# Side chains at a minibinder's interface with a VRR-NUC domain-containing protein

Target, a VRR-NUC domain-containing protein or one domain of it: MRTEKDIENYLKKKTKGLCLKFTSPGTIGVPDRIVVMNTGTFFVEVKAPGKKPRPSQVAMHKKIKEAGQHVWVVDSYESVDMALKEMENWV

Starting binder, 76 residues: SKEEIAKELAKKLANAKDEAEVIELIAETSDKHGLVPLKIGIPSLMKIYLQIMKAGPGEGEKLKKKLEDEIRRILQ

Predicted structure:
Amino acid sequence: MRTEKDIENYLKKKTKGLCLKFTSPGTIGVPDRIVVMNTGTFFVEVKAPGKKPRPSQVAMHKKIKEAGQHVWVVDSYESVDMALKEMENWV
Amino acid sequence: SKEEIAKELAKKLANAKDEAEVIELIAETSDKHGLVPLKIGIPSLMKIYLQIMKAGPGEGEKLKKKLEDEIRRILQ
Repeated sequence: MRTEKDIENYLKKKTKGLCLKFTSPGTIGVPDRIVVMNTGTFFVEVKAPGKKPRPSQVAMHKKIKEAGQHVWVVDSYESVDMALKEMENWV
Repeated sequence: SKEEIAKELAKKLANAKDEAEVIELIAETSDKHGLVPLKIGIPSLMKIYLQIMKAGPGEGEKLKKKLEDEIRRILQ
């Protein structure tokens, strides 16, 4: 049975660049990870399989998108692979 | 003041040793002053930081000013 930690570890393993923990004790809903690679810097929210972002996370993702940034939500090895492929080809 | 924050953070970021330190400095400044927009702006600020790290002689001062201006814009 895969957990959120399993998905996070897979993201860290498969990232071709830096996958850094983003700790934000003063701010609710900020994504768990920042991925830095040659194509840019990306926010990533890691969820347990089948789980969706909580309302506070959805609200923060909206603010991030309004500021011109993108947030990937990943909850499986496949979604991690797809997200990283999109990031690697980001223009 | 936001002006002082922008100047001090830009100076610190321009001298950061790596990407992890950039993120730490932004997050610390954001938490200290309650300025969530700084965290949201990490990708924009990282882009300029990485340009500074690649810059040849003569481009560094222009890019450092660009970094300060972007922080100011984010805090506006």

The target site combined a largely hydrophobic strand surface (Leu18, Leu20, Ile34, Val36, Thr41, Phe43), a loop including Phe22, Ser24, Thr27 and Val30, and a helix bearing Met60, Lys63 and Ile64, followed by Gln69. The binder met it with its second and third helices.

All structures and binding changes here were computed, not measured. Each candidate was built on the best design so far, the working design, and replaced it only by ranking higher.

## The strand surface and its borders

With Met46Asp, predicted binding fell far below that of the start. On the binder's third helix, Met46 had rested against target Val36 and Thr41. The candidate had no reliable pose, plausibly because a short, charged side chain was costly to bury there.

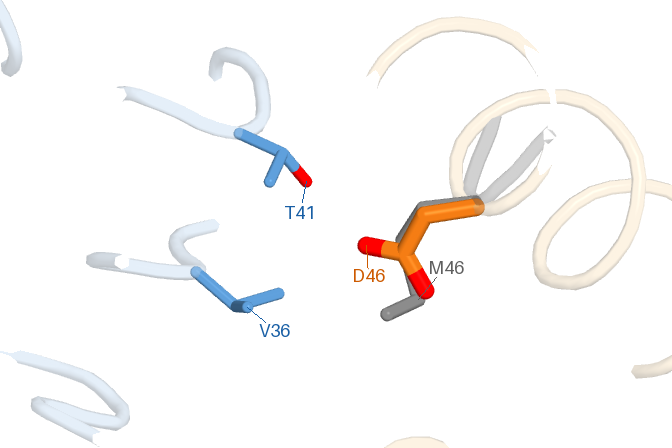
Met46Asp, overlaid on the earlier pose near target Val36 and Thr41, with the old side chain gray, the new one orange and target residues blue. Dashes in these pictures mark polar contacts in a single prediction; some don't hold up in repeat predictions, and the text doesn't count them.

Once Ile23Tyr, Lys39Ala and Ile40Val were made, the modelled interaction was severely undermined. Binder Ile23 had covered target Leu20, Phe22 and Ile34, Lys39 had hydrogen-bonded to target Ser24 and Thr27, and Ile40 had met the target helix. With no dependable pose, the blame could not be divided among the edits.

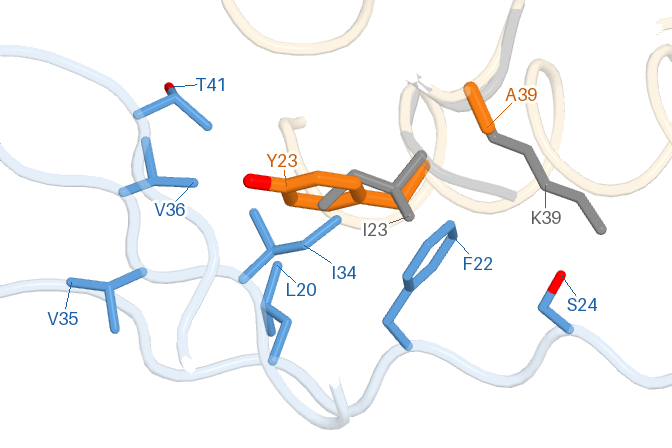
Lys39Ala and Ile23Tyr, overlaid on the earlier pose near target Leu20, Phe22, Ser24 and Ile34.

Where Asp31Phe was made, predicted affinity dropped steeply. Asp31, on the binder's second helix, had only grazed the target loop from Ser24 to Thr27. A bulky ring may have suited this polar stretch poorly, although the new complex was too uncertain to tell.

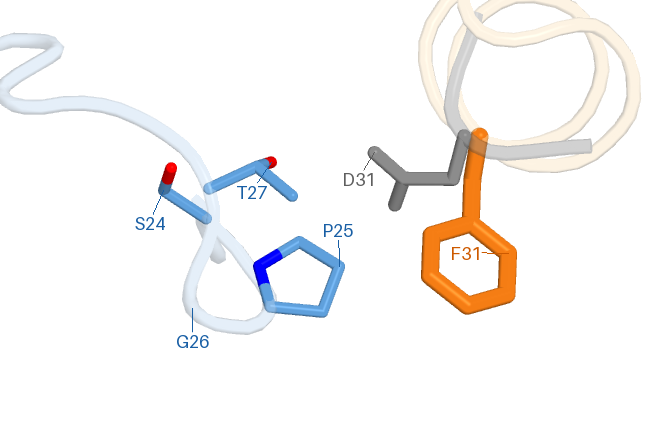
Asp31Phe beside target Ser24, Pro25, Gly26 and Thr27.

Carrying Pro43Ile, the binder was predicted to hold the target far more loosely. Its third-helix proline had nestled against target Thr41, Phe43 and Gln69. No convincing pose emerged, suggesting that a branched side chain could not stand in for the compact ring.

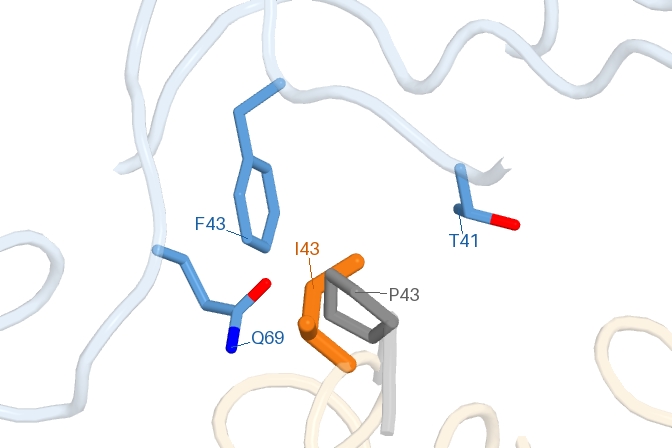
Pro43Ile beside target Thr41, Phe43 and Gln69.

## The target's Phe22 loop and neighbouring helix

When the binder took on Lys39Ile, the result was a large improvement in predicted binding. This third-helix position gave up its hydrogen bonds to target Ser24 and Thr27, still lay against Phe22 and Thr27, and now reached Val30. Binder Asp31 also gained a hydrogen bond to the backbone of target Gly26. Nonpolar packing without a charge to bury apparently outweighed the lost bonds. The edit was kept.

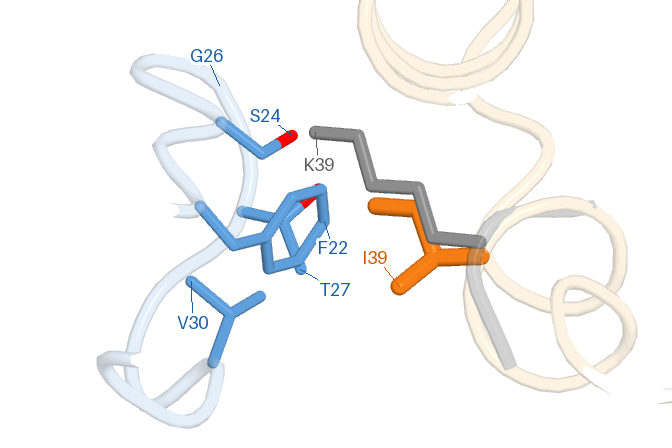
Lys39Ile among target Phe22, Ser24, Gly26, Thr27 and Val30.

Val36Ile, Ile39Thr and Pro43His together brought a large predicted regression from the new working design. Binder Val36 had touched target Thr27 and Met60, while Ile39 had faced the loop and Pro43 the strands. The candidate could not be placed reliably, and no single cause could be isolated.

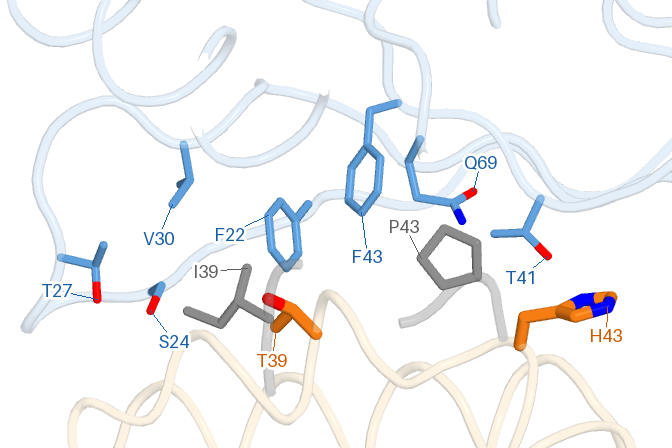
Ile39Thr and Pro43His with target Phe22, Thr27, Val30, Thr41, Phe43 and Gln69.

Once Ile40Asn was made, the computed interaction was greatly weakened. Binder Ile40 had leaned on target Lys63 and Ile64. The new pose was uncertain, but a polar amide probably matched their hydrocarbon portions poorly.

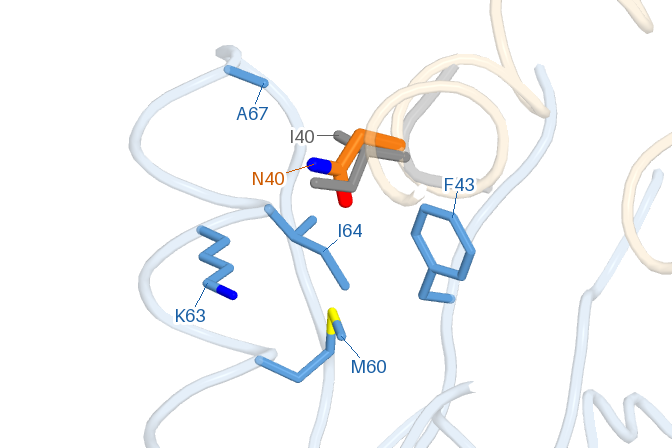
Ile40Asn, overlaid on the earlier pose near target Met60, Lys63, Ile64 and Ala67.

Where Ala27Phe, Ile39Phe and Met46Tyr were combined, expected affinity plunged. Binder Ala27 had only brushed target Phe22, Thr23 and Ser24, while Ile39 and Met46 had already been seated on the loop and strands. The added rings may have crowded the interface, though there was no trustworthy pose to show it.

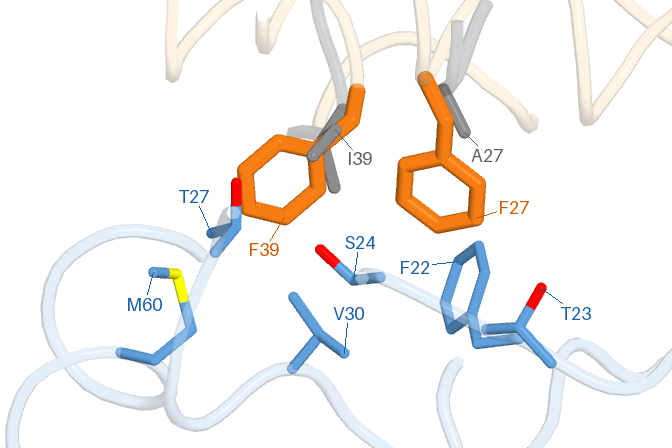
Ile39Phe and Ala27Phe near target Phe22, Thr23, Ser24, Thr27 and Val30.

## Across the strands, from target Leu20 to Phe43

With Ile23Leu, the binder was predicted to grip the target more tightly. Leucine met the same target residues as isoleucine: Leu20, Phe22 and Ile34. Elsewhere, binder Ala27 settled against target Phe22 and Ser24, and binder Ile42 reached target Phe43. Moving the side chain's branch away from the backbone may have let the helices seat better. The edit joined Lys39Ile in the working design.

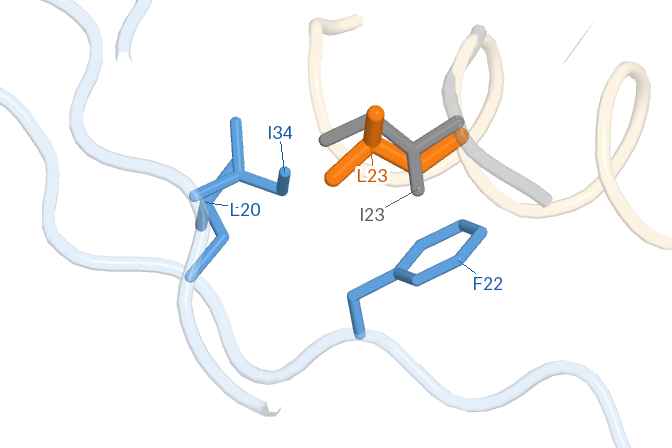
Ile23Leu beside target Leu20, Phe22 and Ile34.

When the binder took on Met46Ala, the result was a heavy loss of predicted binding. Alanine still touched target Thr41 but missed target Val36, and binder Ile42 lost target Phe43. Together with Met46Asp, this suggested that the position needed nonpolar reach.

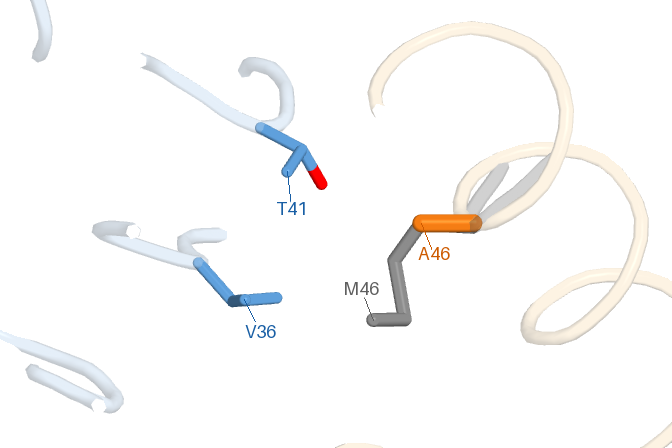
Met46Ala beside target Val36 and Thr41.

Ile42Phe was a major step back in modelled binding. The third-helix isoleucine had contacted target Phe22, Ile34 and Phe43, whereas the ring met Ile34 and Thr41. Binder Ile40 gained target Met60, but Ala27 lost target Ser24, and Asp31 lost its bond to target Gly26. The extra bulk seemed to disturb the fit along the loop.

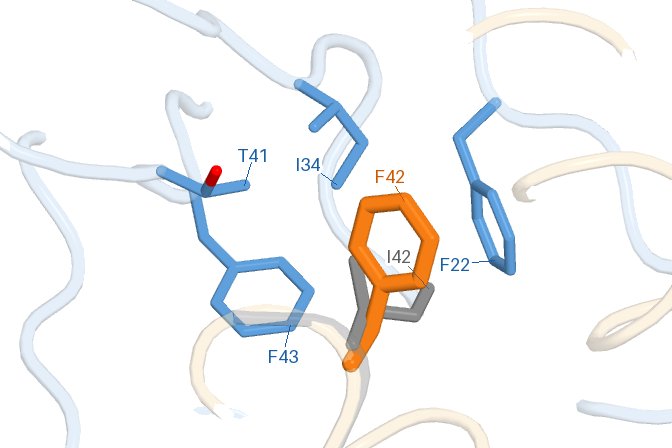
Ile42Phe among target Phe22, Ile34, Thr41 and Phe43.

Once Pro43Ala was made, the predicted interaction was weakened. Alanine retained target Thr41 but not Phe43 or Gln69. Since the larger isoleucine had also lost ground, proline's particular shape probably mattered.

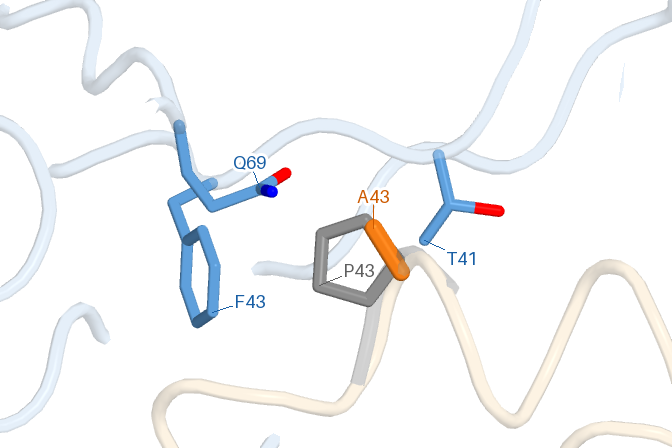
Pro43Ala beside target Thr41, Phe43 and Gln69.

## Around target Ser24

Where Ala27Val was made, computed affinity declined. Valine kept the contacts with target Phe22 and Ser24, but binder Ile39 lost target Thr27 and binder Ile42 lost target Phe43. Added bulk on the second helix may have nudged the third out of place.

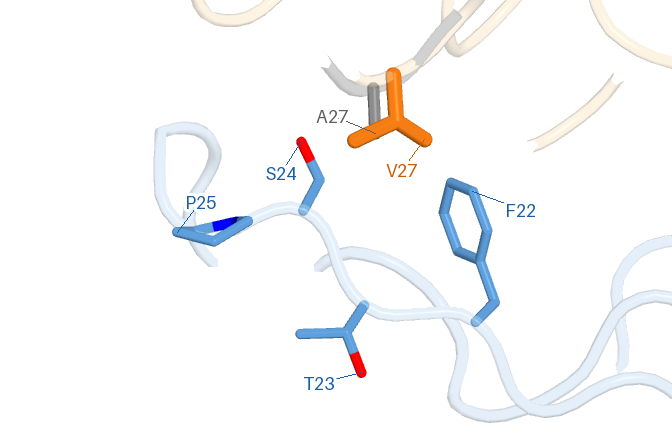
Ala27Val beside target Phe22, Thr23, Ser24 and Pro25.

Given Asp31His, Ile39Phe and Met46Thr, the binder was expected to bind much more loosely. These edits replaced the aspartate hydrogen-bonded to target Ser24 and Gly26, the isoleucine against target Val30 and the methionine against target Val36. Any of them could have contributed, and the pose remained unresolved.

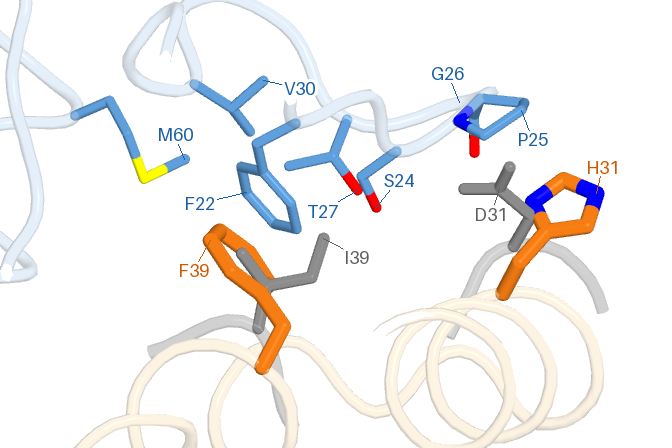
Ile39Phe and Asp31His near target Phe22, Ser24, Gly26, Thr27 and Val30.

When the binder took on Ile39Arg, a large loss of predicted binding followed. Arginine touched target Phe22 and Ser24 and hydrogen-bonded to the Thr23 backbone, but left Thr27 and Val30. Binder Ser44 gained a hydrogen bond to target Gln69, while Leu23 and Ala27 both lost target Phe22, and Ala27 also lost target Ser24. As with lysine, polar bonds seemed a poor exchange for close packing.

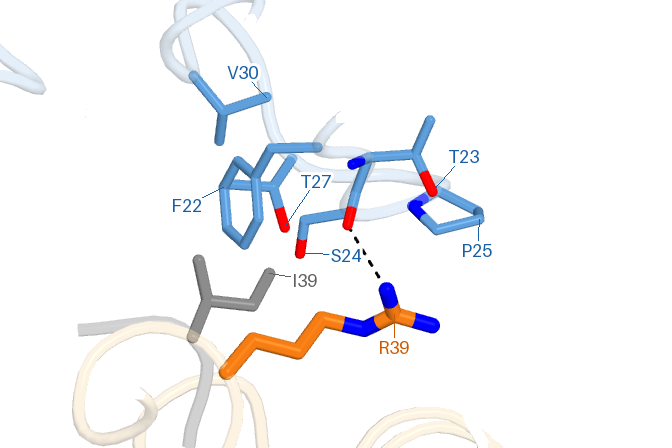
Ile39Arg among target Phe22, Thr23, Ser24, Thr27 and Val30.

Ala27Ile ranked far below the working design in predicted binding. Isoleucine added target Thr23 to its contacts, but binder Leu23, Val36 and Ile39 lost target Phe22, Met60 and Thr27, respectively. Like valine, it appeared to act as a wedge, with greater bulk costing more.

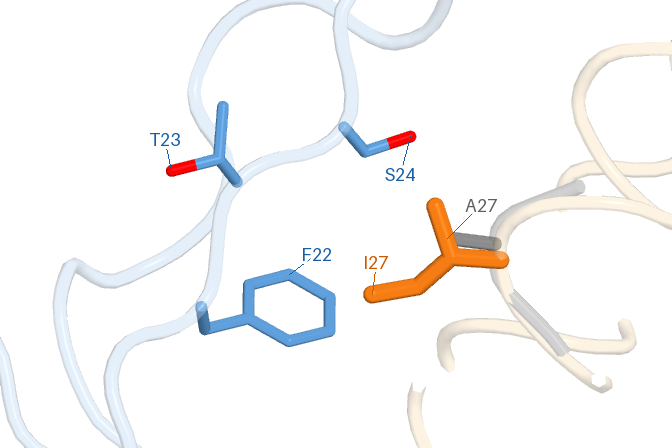
Ala27Ile beside target Phe22, Thr23 and Ser24.

## The edge at target Leu18

Once Glu19Pro, Ala20Lys and Gly60Lys were made, the modelled interaction was strengthened, and all three were kept. Binder Pro19 lay against target Leu18 as glutamate had, and position 20 still only skimmed target Leu20. Position 60, on the binder's fourth helix, had no consistent target contact before or after. The contacts did not explain the gain, and no edit could be credited alone.

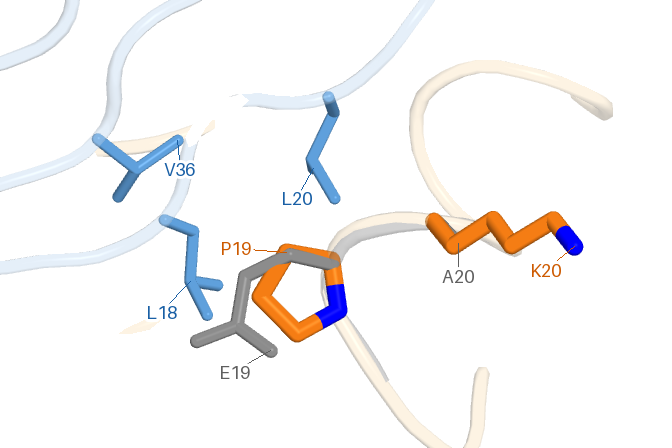
Glu19Pro and Ala20Lys near target Leu18, Leu20 and Val36.

## The interface as a whole

The best design carried Glu19Pro, Ala20Lys, Ile23Leu, Lys39Ile and Gly60Lys. It ranked far above the start, with a confidently predicted interface.

Its sequence: SKEEIAKELAKKLANAKDPKEVLELIAETSDKHGLVPLIIGIPSLMKIYLQIMKAGPGEKEKLKKKLEDEIRRILQ

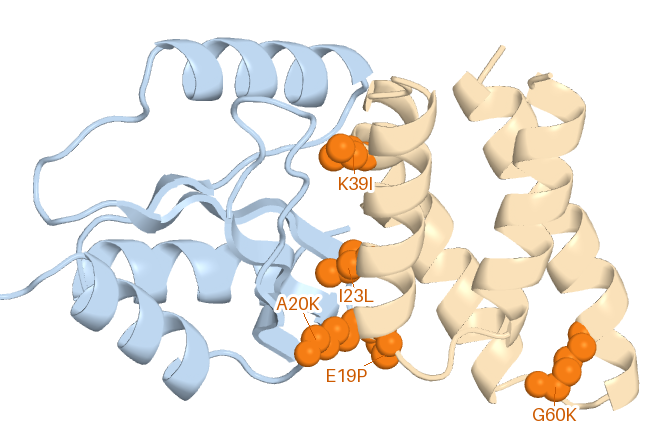
The final complex, with the target pale blue, the binder pale orange and side chains that differ from the start as orange spheres.

For this target, the predictions favored a closely fitted, mostly aliphatic binder face around target Phe22 and the strands: leucine at 23, isoleucine at 39 and 42, compact proline at 43 and long, nonpolar methionine at 46. Binder Val36 and Ile40 extended that face to the target helix. Along the loop, the predictions favored a small alanine at binder position 27 and a hydrogen-bonding aspartate at 31.

They disfavored long, charged side chains at binder position 39, a polar amide at 40, short side chains at 46, replacement of Pro43, and extra bulk at 27, 31 or 42.